A tyrosine sat in a loop near the C-terminus of the target, the probable 5-hydroxyisourate hydrolase of Schizosaccharomyces pombe. Its aromatic ring belonged to a site that also offered leucine-bearing strands, histidines, arginines and accessible backbone.

Target sequence: MASNPPQPQGPALTAHILNTMSGIPAAGVQVALFKLNESPTPSQQFIATTETNANGRVTSWNVDLSTVESGIYTFRFETGAYFDSLGVTSFYPYVEMAVRINKGQHYHIPLLLAPYGYTTYRGS

Starting minibinder, 66 residues: HSRLLPPVVQYDLDPDSDEFMDALARTIRALRRLGYEVVSVALEPDDEEGGDSVEVTFPVRPRYSQ

Computed backbone of the complex, before any changes:
């Protein structure tokens, strides 16, 4: 519905992974999402899981994340398993990124992934 | 070889967009078709003062065909 006031479409947290060794989107990468909870004791609470589609994108999760509470979230990308499935030796068994999320905003998490290195960035 | 400067590409795209990463992918594949292996990807995004623009450097080395 493009005629309504702008609304976030899809989940508040998305990702996009590119295999920079090959230049091909990293499809089938398993992703888990955790949230830091301080109560009753500090812990990482499992929130959701998903995998990247054929275009290397996370566009949905196994639960409705169209909104999320503010806080610190950790993405865990199973990059080691991904490279294992390609028969490629890699250094990192997985990649984790902790991010600060404000409720009501949409966040896009990029991962430029190579077997022995990775890069992420944020425009704003 | 050592006199060859790494390719540098200016993208007039929002670095937070899927379109930017798709453009990076195309550049990497083009370099591979030219016989290069991309060693790393170094980004220098413009700050929030300017328009959406990112300068990316692609250090490369020749690939062996075998």
């Amino acid at each position: 519905m493009a005629s309504n006031p702008p609304q976030p479409q899809g989940p508040a947290l998305t990702a996009h992974i590119l295999n920079t060794m090959s230049g091909i989107p990293a499809a089938g990468v398993q992703v888990a999402l955790f949230k830091l909870n301080e109560s009753p004791t500090p812990s990482q609470q499992f929130i959701a899981t998903t995998e990247t589609n054929a275009n290397g994108r996370v566009t949905s999760w196994n639960v409705d994340l169209s909104t999320v509470e503010s806080g610190i979230y950790t993405f865990r990308f199973e990059t080691g398993a991904y490279f294992d499935s390609l028969g490629v030796t890699s250094f990192y068994p997985y990649v984790e990124m902790a991010v600060r999320i404000n409720k009501g905003q949409h966040y896009h998490i990029p991962l430029l992934l190579a077997p022995y290195g990775y890069t992420t960035y944020r425009g704003s | 070889h050592s006199r060859l400067l790494p390719p540098v590409v200016q993208y007039d795209l929002d670095p937070d967009s899927d379109e930017f990463m798709d453009a990076l992918a195309r550049t990497i594949r083009a370099l591979r078709r030219l016989g290069y292996e991309v060693v790393s990807v170094a980004l220098e995004p413009d700050d929030e003062e300017g328009g959406d623009s990112v300068e990316v450097t692609f250090p490369v080395r020749p690939r062996y065909s075998q």

The binder's first helix lay across target L18, P110 and L112, while binder P15, F20 and L43 gathered around that tyrosine, target Y121. All structures here were computed rather than measured, so every effect on binding is a prediction. Each design was made from the best so far, the incumbent, and compared with it.

## Design 1: I28S+E48H

Predicted affinity for the target fell after I28S+E48H. Binder I28, in the first helix, had rested against target T20 and G23, which the smaller, polar serine only grazed. Binder loop position 48 had no lasting contact in either form. Lost nonpolar packing at position 28 was the likelier cause, though the mutations were not separated.

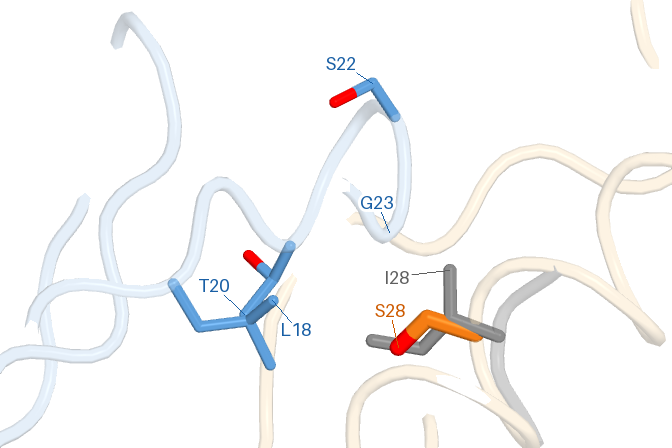
Binder I28S near target L18, T20, S22 and G23, with the old side chain gray, the new one orange and target residues blue. Each close-up shows one of several predicted models, with close polar atoms joined by dashes; a bond that most other predictions lack is treated as absent in the text.

## Design 2: D18T+R32T

Checked computationally, D18T+R32T looked like a downgrade. In the first helix, binder D18 had formed a salt bridge with target R57 and a hydrogen bond with target H16; neutral threonine offered just a hydrogen bond to R57. Farther along, binder R32 had bonded to the backbone of target M21 and leaned on S22, and the shorter T32 did neither. Either loss could have mattered.

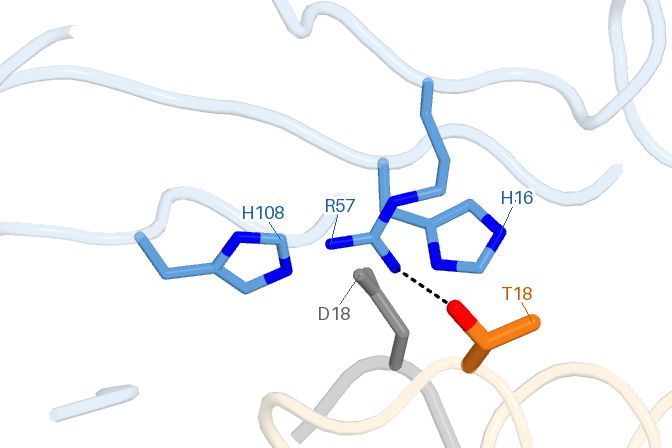
Binder D18T with target H16, R57 and H108.

## Design 3: D18Q+A25M

For predicted binding, D18Q+A25M was very harmful. The binder could not be placed reliably, leaving its new contacts unknown. Glutamine removed the charge that had paired with target R57, and methionine added bulk where the helix's small A25 had met target L18. Crowding was plausible but unconfirmed.

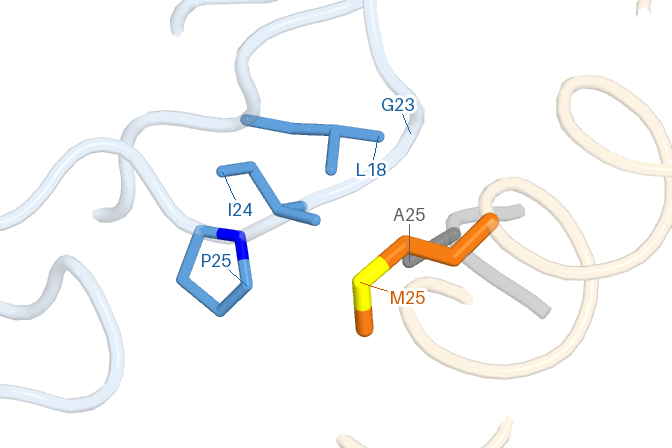
Binder A25M with target L18, G23, I24 and P25.

## Design 4: D16T+L24F

With D16T+L24F in place, the binder was predicted to hold the target far more loosely. Binder loop residue D16 had hydrogen-bonded to the backbone of target G123 and S124, and helix residue L24 had met target L112. Threonine might have missed that backbone, or the rigid phenyl ring might have fitted poorly, but no trustworthy complex emerged to decide.

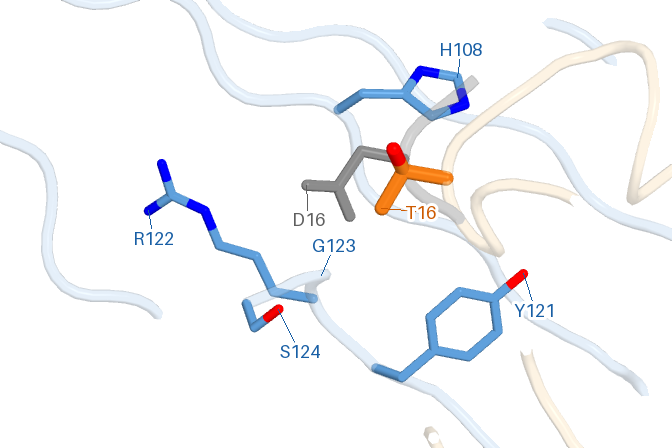
Binder D16T with target H108, Y121, R122, G123 and S124.

## Design 5: R29Y

Modelled binding by the R29Y variant trailed far behind the incumbent's. From the first helix, binder R29 had lain against target G23 and hydrogen-bonded to its backbone. Tyrosine only skimmed target S22 and G23, and binder D18 lost its bond to target H16. A new salt bridge from binder D16 to target R122 did not compensate. The stiff ring seemed unable to present a donor where flexible arginine could.

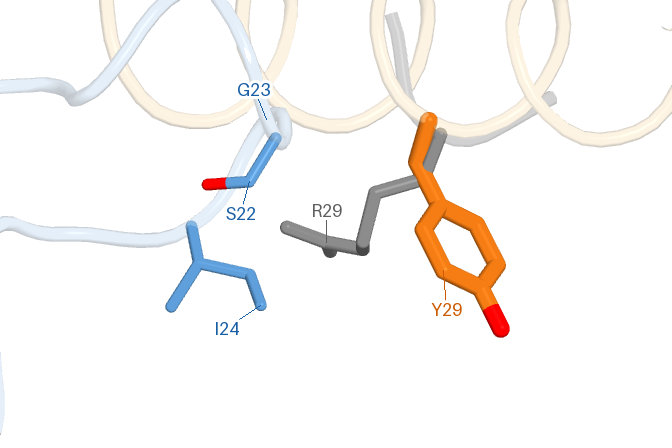
Binder R29Y with target S22, G23 and I24.

## Design 6: M21L+R32Q

Computed affinity dropped sharply after M21L+R32Q. The binder's helical M21 had nestled among target H16, I17, L18 and P110. Leucine, though also hydrophobic, is shorter and branched, while glutamine lacks the reach with which binder R32 had found the target backbone. The binder's placement was too uncertain to test either explanation.

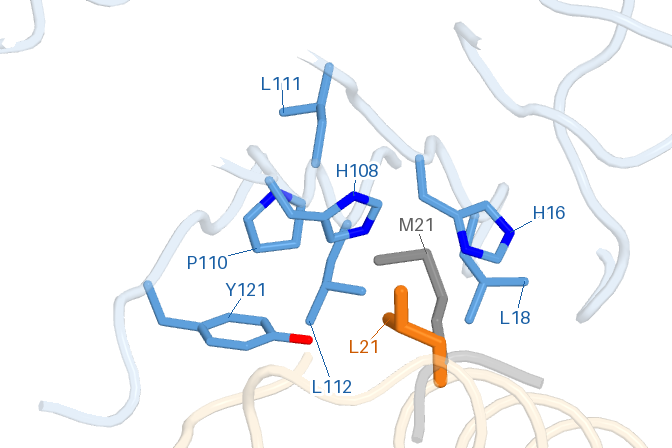
Binder M21L with target H16, L18, H108, P110, L111, L112 and Y121.

## Design 7: A25G

Checked in silico, A25G looked like an upgrade, and it became the incumbent. Binder A25 had pressed on target L18, whereas glycine merely brushed L18 and G23. Elsewhere, the backbone of binder P15 gained a hydrogen bond to target Y121, and binder D16 settled against target G123. Glycine usually costs helix stability, but removing the methyl group may have let this helix seat better.

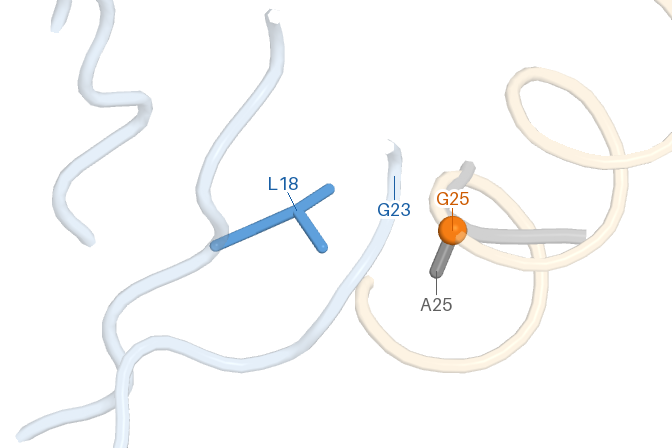
Binder A25G with target L18 and G23.

## Design 8: D16W+D18T

For binding to the target, D16W+D18T was predicted to be harmful. Binder W16 lay against target H108, R122 and G123 but gave up the aspartate's hydrogen bonds. Binder T18 again kept only a hydrogen bond to target R57. Binder F20 also left target Y121, and binder M21 left target P110. The added bulk apparently did not repay these losses.

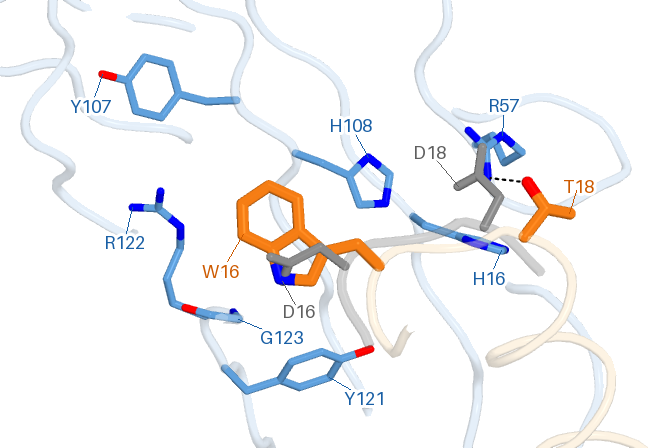
Binder D16W+D18T with target H16, R57, Y107, H108, Y121, R122 and G123.

## Design 9: D16N+D18S

Carrying D16N+D18S, the binder was expected to bind about as before, so the incumbent stayed. Binder N16 still hydrogen-bonded to the backbone of target G123, and binder S18 bonded to target R57. Binder L24 gained contact with target L18, and the backbone of binder V41 bonded to target T119. Neither negative charge appeared essential when compact polar replacements preserved hydrogen bonding.

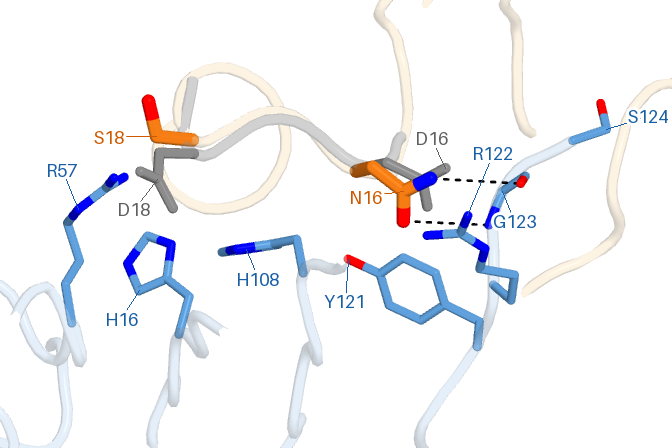
Binder D16N+D18S with target H16, R57, H108, Y121, R122, G123 and S124.

## Design 10: L31I+P45I

Predicted binding by the L31I+P45I variant surpassed the incumbent's, and both mutations were carried forward. In the binder's third strand, P45 had made no lasting contact, but isoleucine reached target Y121, and nearby binder L43 gained target L112. Helix position 31 stayed off the interface. Isoleucine suits strands and packs well against aromatic rings, making P45I the likelier contributor, although it was never tested alone.

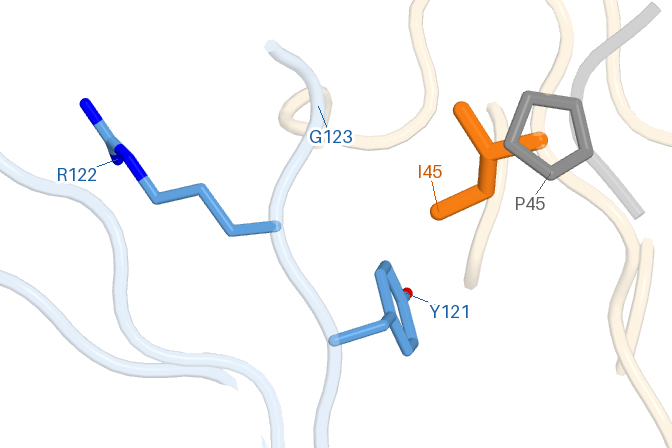
Binder P45I with target Y121, R122 and G123.

## Design 11: D18H+F20S

Predicted affinity was greatly reduced after D18H+F20S. Histidine replaced the binder carboxylate facing target R57, and serine removed the ring that the first helix had laid against target Y121. Disturbing polar and aromatic contacts together may have been too much, but the complex was too uncertain to interpret.

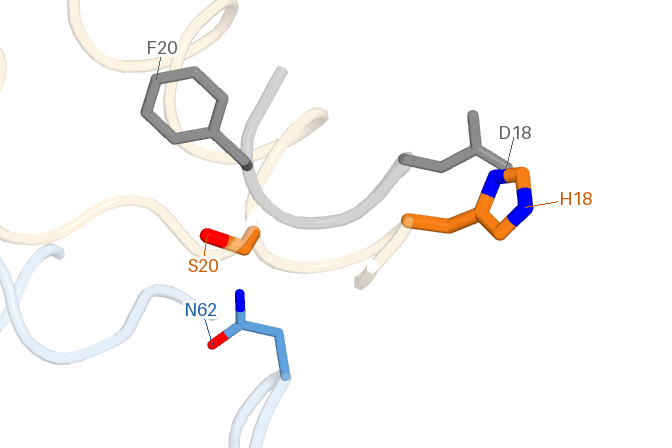
Binder D18H+F20S with target N62, the old binder overlaid on the new pose.

## Design 12: L5R+P7V

In the computed comparison, L5R+P7V looked like a slight upgrade, and it became the incumbent. Both positions lay in the binder's first strand and did not engage the target before or after. Target L112 exchanged its contact with binder L43 for one with binder V41. The contacts did not explain the small gain.

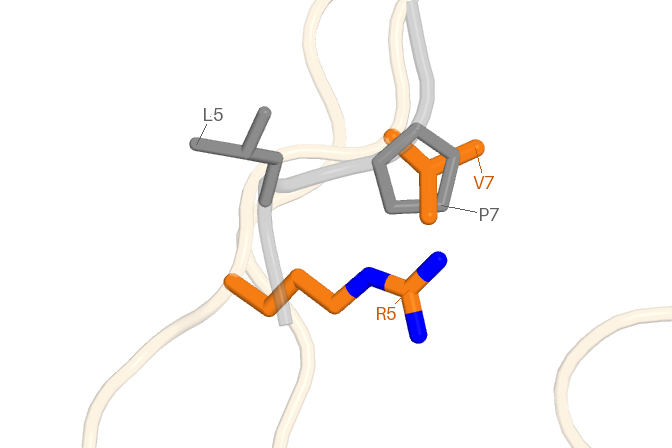
Binder L5R+P7V, the old binder overlaid on the new pose, with no target residue near enough to draw.

## Design 13: R29Q+V38T

For modelled binding, R29Q+V38T was severely harmful. Binder Q29 kept the hydrogen bond to the backbone of target G23 but lost arginine's contact with target I24. In the binder's second strand, V38 had grazed target T20, and the similarly shaped but polar threonine no longer did. These local changes looked modest, but binder F20 also parted from target Y121 and binder M21 from target I17, suggesting a wider shift.

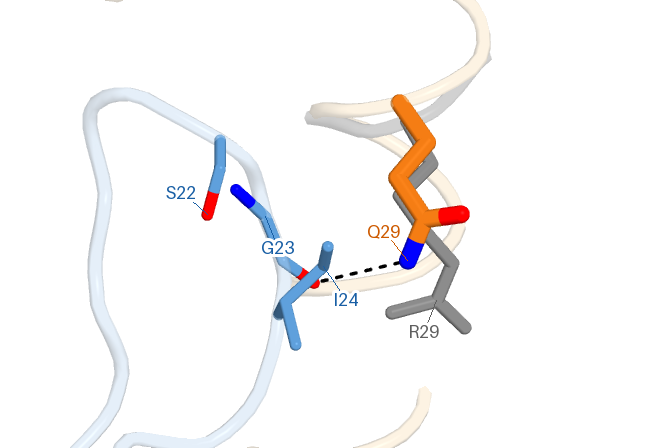
Binder R29Q with target S22, G23 and I24.

## Design 14: D16L+G25L

Once D16L+G25L was introduced, the binder was predicted to bind much more loosely. Binder L16 traded the hydrogen bond to target G123 for packing against H108 and P110. Binder L25 pressed on target L18, G23, I24 and P25, where glycine had hardly made contact, and binder D18 lost hold of target H16. Bulk at position 25 may have propped the helix away, consistent with the glycine and methionine designs, though the lost bond at position 16 could also have contributed.

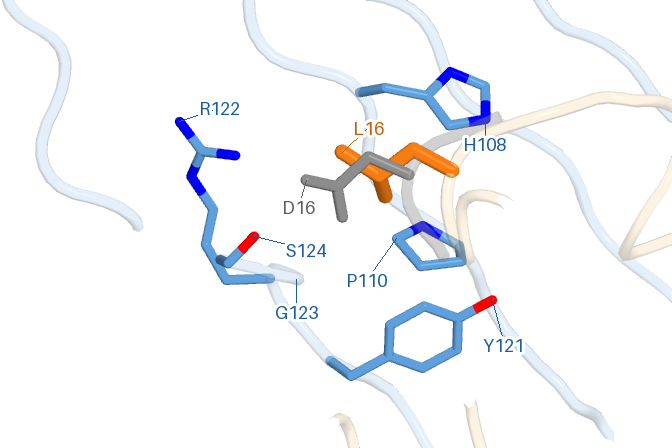
Binder D16L with target H108, P110, Y121, R122, G123 and S124.

## Design 15: M21F+S40N

Computed binding by the M21F+S40N variant fell short of the incumbent's. Binder F21 met the same target residues as methionine: H16, I17, L18, P110 and L112. Binder loop position 40, previously uninvolved, now brushed target A114, G117 and Y118. However, binder D16 lost its bond to target G123, and binder D18 disengaged from target H16. The ring may have occupied the patch at its polar neighbours' expense.

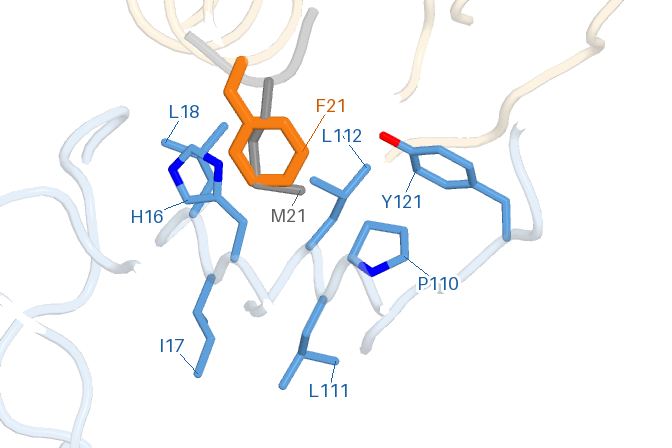
Binder M21F with target H16, I17, L18, P110, L111, L112 and Y121.

## Design 16: L24Y

Expected affinity fell steeply after L24Y. The binder's tyrosine retained leucine's contact with target L112, added target L18 and hydrogen-bonded to target T20. Yet the bonds from binder D16 to target G123 and from binder D18 to target H16 disappeared. The larger side chain probably shifted the helix, showing why a mutation must be judged across the whole interface.

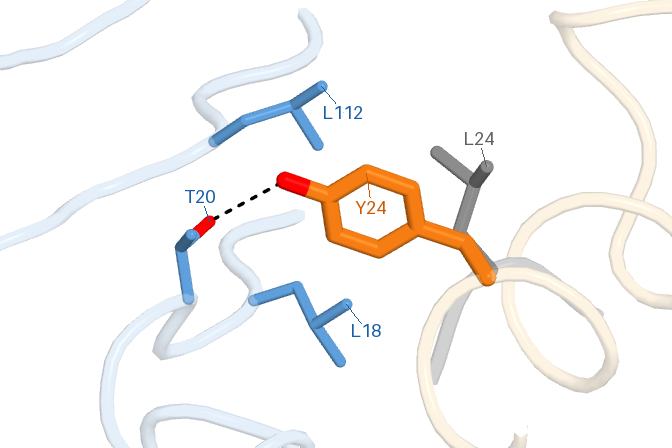
Binder L24Y with target L18, T20 and L112.

## Design 17: R29Q

Checked in silico on its own, R29Q looked like a wash, and the incumbent stayed. Like arginine, binder Q29 bonded to the backbone of target G23 and rested against G23 and I24. Set beside R29Y, this suggested that a flexible donor mattered more than charge. It also implicated V38T, alone or in combination with R29Q, in the large predicted loss of design 13.

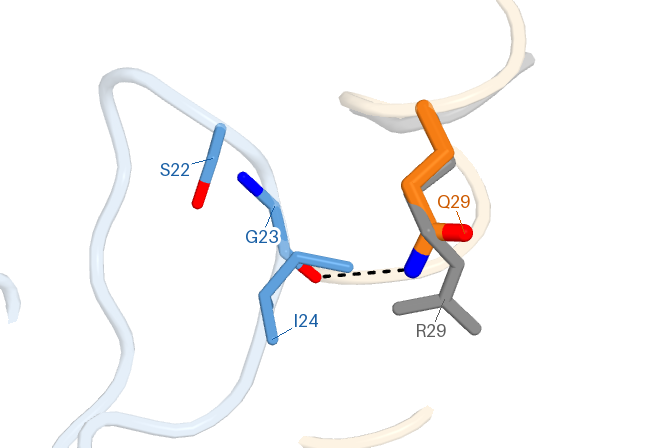
Binder R29Q with target S22, G23 and I24.

## The resulting binder

The best design overall was design 12, which carried L5R+P7V+A25G+L31I+P45I. It was predicted to bind far better than the starting design, and its interface was modelled with confidence.

Final sequence: HSRLRPVVVQYDLDPDSDEFMDALGRTIRAIRRLGYEVVSVALEIDDEEGGDSVEVTFPVRPRYSQ

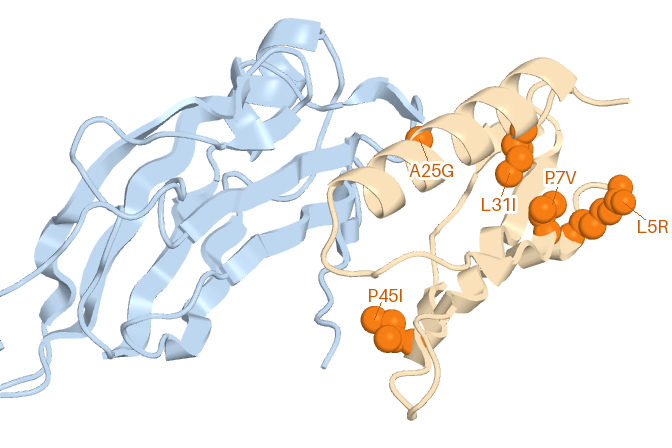
The whole final complex, with the target pale blue, the binder pale orange and side chains that differ from the start as orange spheres.

## What the target wanted

The predictions favored a closely fitted hydrophobic centre on the binder's first helix: flexible M21 over target H16, I17, L18, P110 and L112, aliphatic L24 against target L112, and I28 against target T20 and G23. Glycine did best at binder position 25, opposite target L18. Target Y121 was best served by nonpolar neighbours, namely binder P15, F20, L43 and I45.

Around that centre, the predictions favored hydrogen bonding. Binder position 16 suited a compact polar side chain facing the backbone of target G123, and position 18 one facing target R57 and H16. Aspartates served, as did asparagine and serine together. Binder position 29 suited arginine or glutamine for the backbone of target G23, while binder R32 reached the backbone of target M21.

The predictions argued against tyrosine at binder positions 24 and 29. Paired mutations also cautioned, less conclusively, against bulk at 25, hydrophobic residues at 16, serine at 20 or 28, threonine at 38, and replacing binder M21 or shortening R32. Extra packing was favored only where the surrounding hydrogen bonds largely survived.